The target is bacterial 3-oxoadipate enol-lactonase 2: MNAAIEAERFVAAAGQRIRVSIRPGSGTRRVPLVLCNGIGASYEVLDPLVAQLDPESTVIRFDVPGTGGSPASVAPYGFAYLAWVLGRVLTKLDLGVVDVLGLSWGGALAQQFAVQNPRRCRRLVLAATGTGAVMVPGNPRVLAKMLTPRRLRDPAYAASIAGELYGGTARRQGDDVAGLFLQQLHAGSKIGYFHQLLAGAVWTSLPLLPAIRQQTLLVAGTDDPIVPVVNARIMNQLLPHSTVHLHSGGHIDLVTNATELAPVITTFLHDPGVCP

The starting design is a 94-residue minibinder: RRRRRRLRRLFRRLFDDDDDDDDDDLEELFMELQRRLQMMVEPPLKRFQDALDKNGDDPDGDPDVEKEFENLLSAILKAHIKMIKAFLEALEER

Computed backbone of the complex, before any changes:
Amino acid sequence: MNAAIEAERFVAAAGQRIRVSIRPGSGTRRVPLVLCNGIGASYEVLDPLVAQLDPESTVIRFDVPGTGGSPASVAPYGFAYLAWVLGRVLTKLDLGVVDVLGLSWGGALAQQFAVQNPRRCRRLVLAATGTGAVMVPGNPRVLAKMLTPRRLRDPAYAASIAGELYGGTARRQGDDVAGLFLQQLHAGSKIGYFHQLLAGAVWTSLPLLPAIRQQTLLVAGTDDPIVPVVNARIMNQLLPHSTVHLHSGGHIDLVTNATELAPVITTFLHDPGVCP
Amino acid sequence: RRRRRRLRRLFRRLFDDDDDDDDDDLEELFMELQRRLQMMVEPPLKRFQDALDKNGDDPDGDPDVEKEFENLLSAILKAHIKMIKAFLEALEER
């Protein structure tokens, strides 16, 4: 019987103090997986996904400045800066080559990291995400609710809007979604949320995608009201080496239905592949 | 100095959770601009999806898929430029 013990660390990088979680893999054969989270939430909301990911794989999570246990940056930031900070964090953790998964807002960070650190990123998983500020938009009423962090800070509100906001299994699981947000060690700051909105507002991968040469899995839900599935199809047209996995779920089914989706990710990351 | 004050008002409006009249006005403006973006993009989006559905096994290199993809990208870019201009104009008036 071996149980991987997840360890919390704080890493100083580029003037930021970054809260990191490391779940060690049971062996040394798998490339570590870095998870880039959605907007405003601490990395604990990814617990259901991590529980379903291959126990042989080391899994790294982190709170960007202004979320969870990472103090807010004194100034706004962009994804290019955050990708550089992530690279510095990985270096201080003595991690060379990693796989990267980005969920939603974290998909932008994952894309930027992949293009900016091509030798450090082996494979890329992009879930419930698009090309940033310049993409096919989701439902306007839903997008308007994303302008504030209220859902992350108010469990009753989160439960009441979860179905409309996220679609998929969240339509039946409002209290479970609220429960995910209650697992957070720290609610992020309002200024941190603003920094993250601004990072998204000024960033697009449309000109970058052809340069992202890593093998890429796009995971998209047909019931996602925030990021319509066509954005994954657009990204698939622009990425040199990508495949699309469509599912009937919504924006956060990667977490709320991790039992179904984590095996898809594991299969992709463990595929021995053919040289690009 | 005037530009800094406008930026502060924008940031304050974006982060104010209260449901006063100013916040309602900004939310309604945001929803209207997003609706217009959707309307501008929807016709070329539909054509691109139809082209993909017709060529589902191997869409790469198909002239119809390539044509409709280029039309869609152009529409997305043009719509966002118009949305940004309209949003900035509305902020100047408020």

Binder helix 2 lies along target residues P137 to L147 and reaches V230 and R233. Helix 3 covers the target loop from A133 to V136, along with I234, Q237 and L238, while helix 1 touches F194. Throughout, residues numbered above 130 are the target's, and the rest are the binder's. All structures and outcomes here come from computation, and none from measurement.

The first variant combines F to M at position 11, M to Y at 31 and Q to E at 49. F11 has no stable partner, M31 rests on P140 and R141, and Q49 grazes V230 and R233. Together the mutations are expected to enhance affinity, and this becomes the current lead. M11 reaches F194, Y31 keeps both partners, and E49 skims V230. Binder E27 and E28 gain salt bridges to R141, which may help, but no single mutation can take the credit.

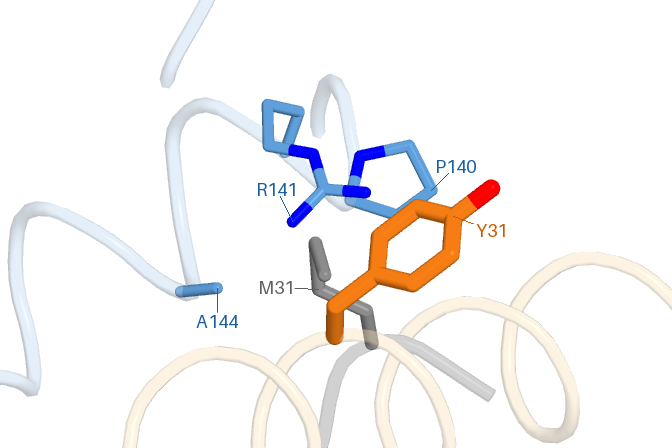
M to Y at position 31 beside P140, R141 and A144, with the old side chain gray, the new one orange and target residues blue. Dashes in these pictures mark polar contacts in a single prediction; the description keeps to bonds found in a majority of the models.

Next comes F to Y at position 48, in helix 2, where the ring sits against V230. By the model this variant is more likely to bind, so it is carried forward. Y48 holds V230 and adds a hydrogen bond to Q237. Tyrosine differs only by a hydroxyl, making that bond the likely source of the gain.

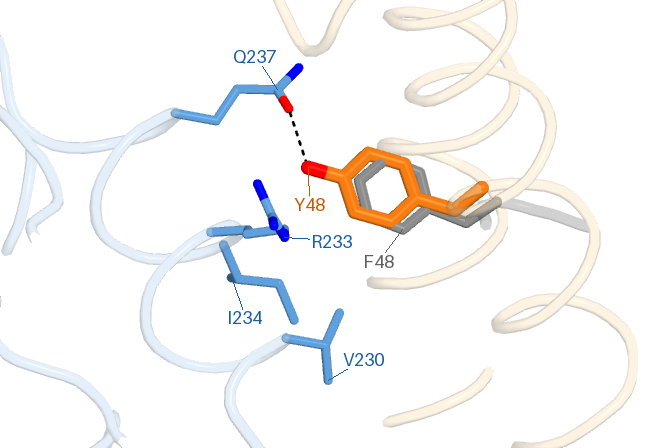
F to Y at position 48, near target V230 and Q237.

In helix 1, F15 contacts F194 and L197. Changing F to W at position 15 leaves predicted affinity about the same, and the current lead stays. The larger ring also reaches T148 and P149, so touching more of the target does not guarantee a benefit.

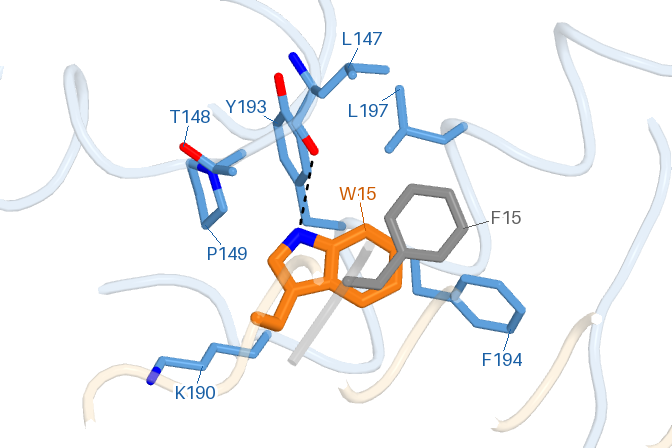
F to W at position 15, with target T148, P149, F194 and L197.

F to W at position 30 enlarges a helix 2 ring lying on L143, A144 and L147. The mutation is expected to reduce affinity and is dropped. W30 forms a hydrogen bond to the L143 backbone but loses L147, and binder D17 loses its salt bridge to K190. The new bond apparently cannot repay those losses.

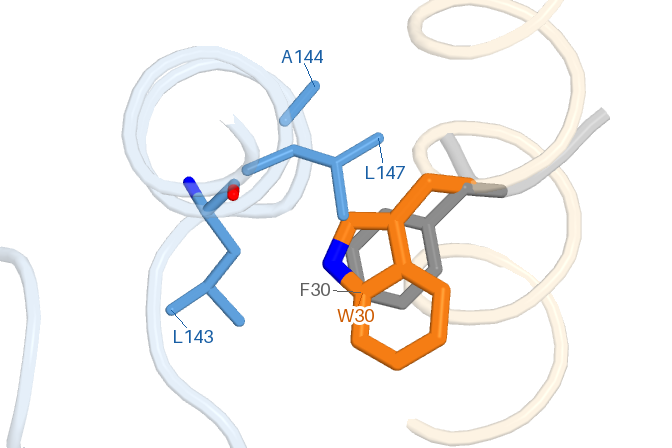
F to W at position 30, beside target L143, A144 and L147.

Y to M at position 48 replaces the side chain that spans V230 and Q237. The model makes this variant far less likely to bind, and Y48 stays. Methionine finds no lasting contact, probably because a flexible chain offers neither the ring's flat surface nor its hydroxyl.

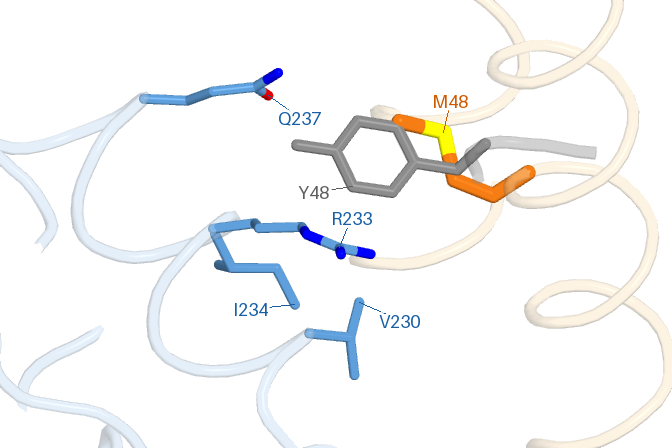
Y to M at position 48, near target V230 and Q237.

In helix 3, L73 only brushes L206 and I234. With L to M at position 73, expected affinity hardly moves, and leucine is retained. M73 settles more fully against both residues, so the contacts do not explain the lack of gain.

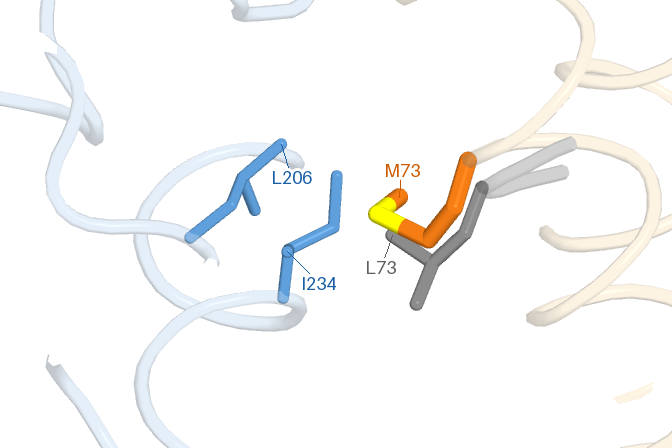
L to M at position 73, with target L206 and I234.

Y to T at position 48 puts a small hydroxyl-bearing residue where tyrosine meets V230 and Q237. This is expected to reduce affinity sharply and is not kept. The binder can no longer be placed reliably, so there are no contacts to read. Threonine is probably too short to carry its hydroxyl to Q237.

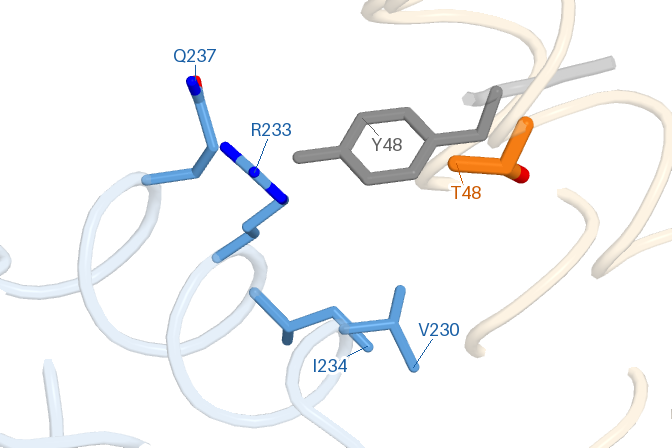
Y to T at position 48, shown with target V230 and Q237.

Y to V at position 48 offers the same partners, V230 and Q237, a branched hydrophobic side chain. Binding becomes much less likely, by the model, which again finds no trustworthy placement. Tyrosine stays, and the series suggests that this position needs the reach and shape of an aromatic ring.

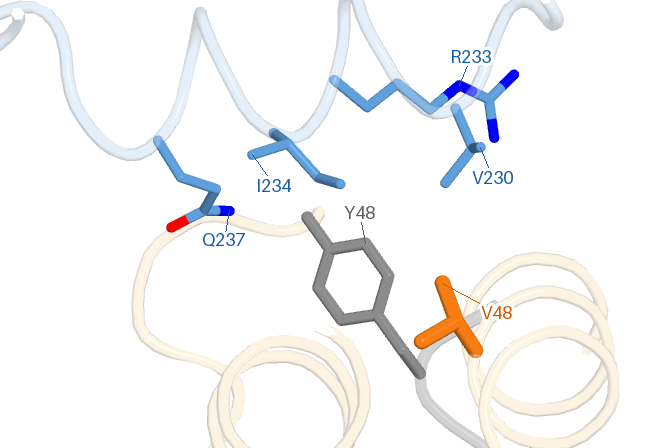
Y to V at position 48, shown with target V230 and Q237.

I76, in helix 3, lies on the loop residues V134, M135 and V136. Changing I to M at position 76 is expected to enhance affinity, and the variant becomes the current lead. M76 keeps the loop and extends to L206 and I234. A longer, unbranched chain plausibly fits further into this hydrophobic patch.

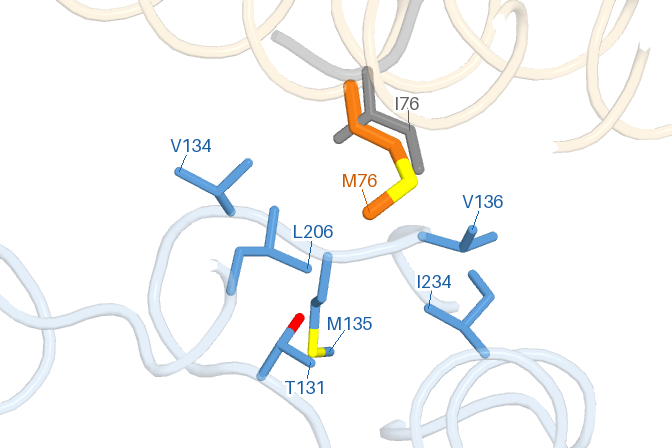
I to M at position 76, among target V134, M135, V136, L206 and I234.

Another variant pairs F to I at position 15 with D to A at 20. In the current lead, F15 touches K190 and I191, and D20 forms a salt bridge with R153. The pair is about as likely to bind, by the model, and is not adopted. I15 has no consistent contact and A20 scarcely reaches R153, suggesting that both original interactions are dispensable.

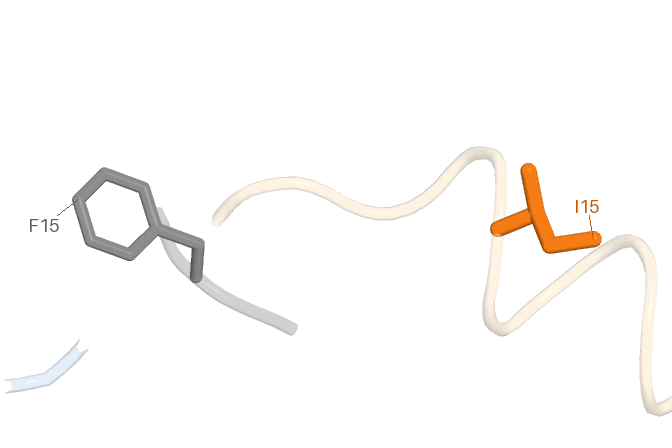
F to I at position 15, with the old binder laid onto the new pose and no target residue near enough to draw.

L to Q at position 72 comes with H to A at 80, both in helix 3. L72 touches I234, while H80 rests on A133 and V134. A large drop in affinity is expected, so both are discarded. No dependable bound structure emerges. A polar amide facing I234, a gap beside V134, or both could be responsible.

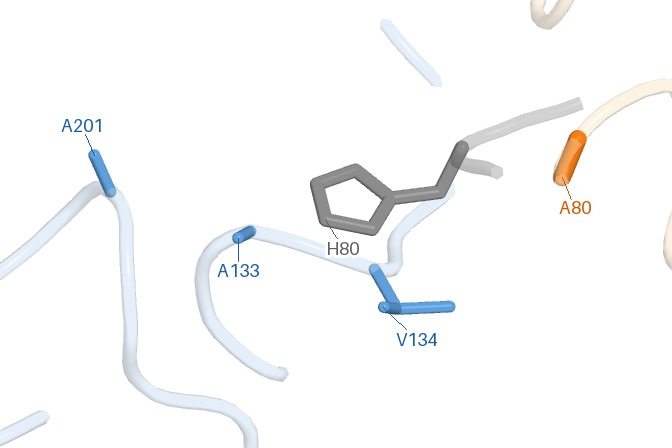
H to A at position 80 near target A133 and V134, with the variant laid onto the earlier design's pose.

P to T at position 59 is paired with F to N at 69. P59 sits in a loop without a regular target partner, whereas F69 covers I234, Q237 and L238. By the model, the variant is far less likely to bind, and the current lead stands. T59 remains unengaged, and N69 keeps only Q237. Lost hydrophobic cover of I234 and L238 is the likely cause, though removing proline could also alter the loop.

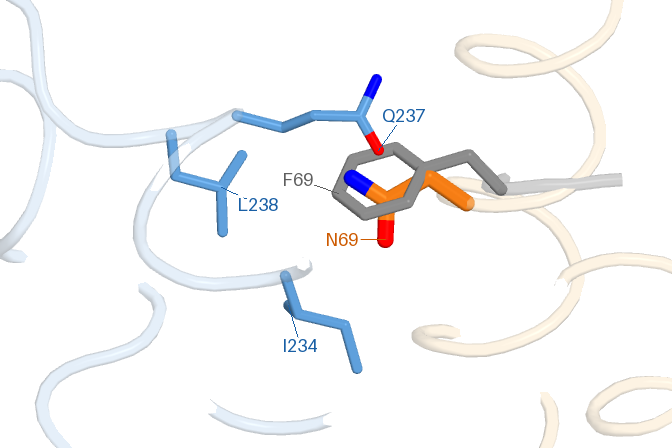
F to N at position 69, beside target I234, Q237 and L238.

Now take Q to F at position 34 with D to K at 60. Q34 contacts P140 and L143, and the loop residue D60 has no settled contact. The combination is expected to enhance affinity and becomes the current lead. F34 adds L147 to its partners, while K60 leans on Q237 and donates hydrogen bonds to the backbone of N236 and L239. A ring suits the nonpolar patch and an amine suits backbone carbonyls, so either or both may contribute.

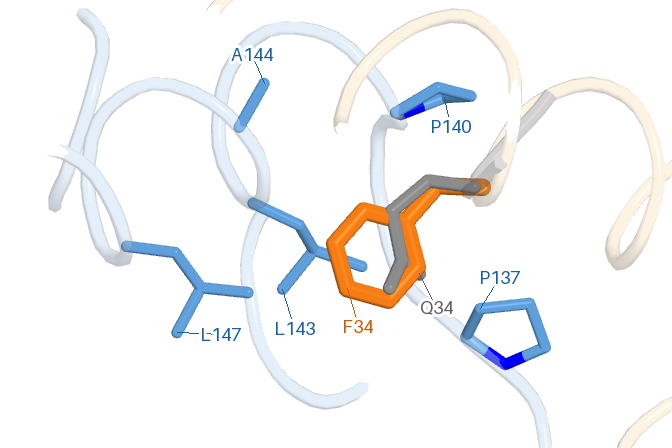
Q to F at position 34, with target P140, L143 and L147.

The next variant carries D to G at position 17, F to L at 69 and E to A at 70. D17 touches R153 and forms a salt bridge with K190, F69 covers I234, Q237 and L238, and E70 has no steady partner. Expected affinity is essentially unchanged, and none is kept. The G17 backbone bonds to R153, A70 stays free, and L69 preserves the ring's partners. Set beside the asparagine variant, this suggests that position 69 needs hydrophobic bulk more than aromaticity.

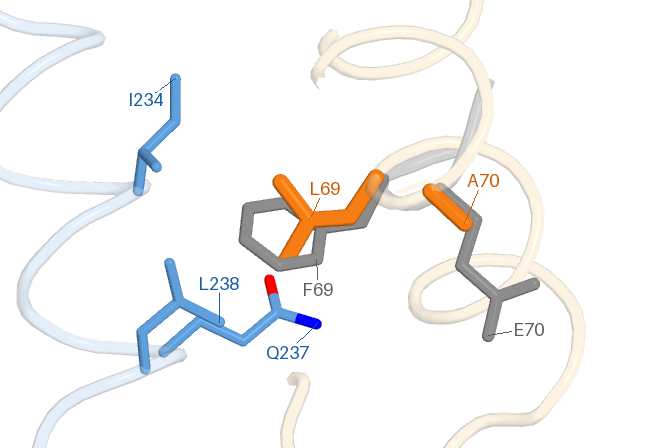
F to L at position 69 and E to A at 70, near target I234, Q237 and L238.

L to R at position 14, D to P at 23 and M to F at 76 arrive together. L14 touches P149 and F194; D23 touches P149 and R150 and pairs with R153; M76 spans V134 to V136 and I234. The set is less likely to bind, by the model, and is dropped. R14 disengages, P23 keeps only R150, and F76 holds the loop but loses I234. Lost packing or proline's strain on helix 2 could each matter.

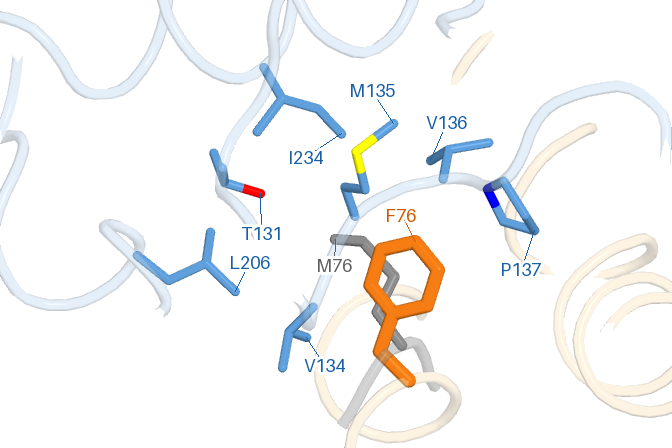
M to F at position 76, among target V134, M135, V136 and I234.

F to L at position 15 accompanies Y to F at 31. F15 lies against K190, I191 and F194, and Y31 against P140 and R141. Predicted affinity holds level, so the current lead remains. L15 gives up F194 and F31 keeps both partners, which suggests that the hydroxyl at 31 adds little.

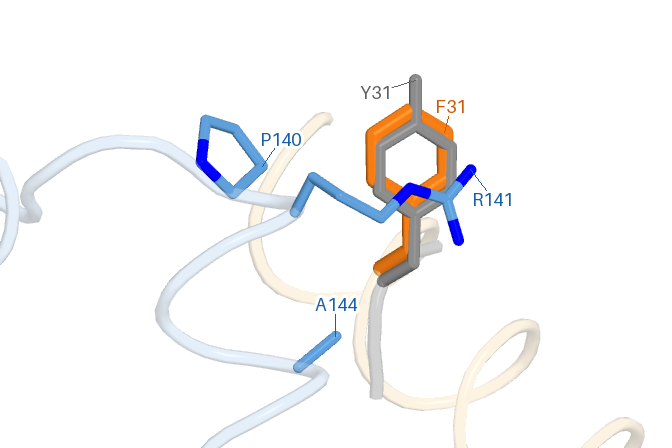
Y to F at position 31, beside target P140, R141 and A144.

D to L at position 23 replaces an acid that contacts P149 and R150 and forms a salt bridge with R153. The model finds binding about equally likely, and aspartate stays. L23 lies on T148, P149 and R150. Binder D20 also loses its bridge to R153 while D24 gains one to R150, so gains and losses may cancel.

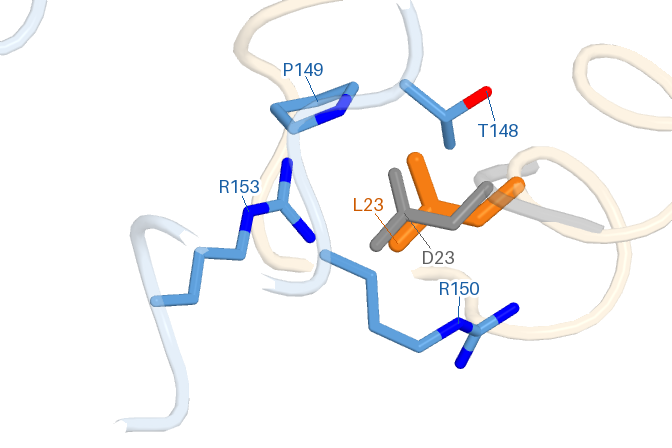
D to L at position 23, with target T148, P149, R150 and R153.

The best design overall carries M11, Y31, F34, Y48, E49, K60 and M76, and by the model it is far more likely to bind than the start: RRRRRRLRRLMRRLFDDDDDDDDDDLEELFYELFRRLQMMVEPPLKRYEDALDKNGDDPKGDPDVEKEFENLLSAMLKAHIKMIKAFLEALEER

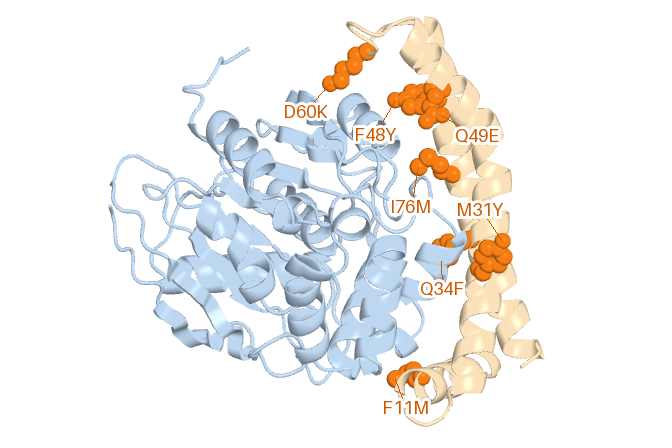
The whole final complex, with the target pale blue, the binder pale orange and side chains that differ from the start as orange spheres.

The predictions favor a largely hydrophobic interface carried by binder helices 2 and 3. The clearest preference is tyrosine at 48, with its ring on V230 and its hydroxyl at Q237. Methionine suits 76, against the V134 to V136 loop, and phenylalanine suits 30, against L147. Less directly, combined mutations support phenylalanine or leucine at 69, retaining L72 and H80, and pairing F34 with K60. Acids at 27 and 28 complement target R141 and K145, though neither is itself varied. Positions 15, 17, 20, 23 and 73 appear to tolerate some change.

The predictions argue against short or flexible replacements at 48 and tryptophan at 30. With less certainty, they also warn against polar residues at 69 or 72, alanine at 80, and the combination of R14, P23 and F76.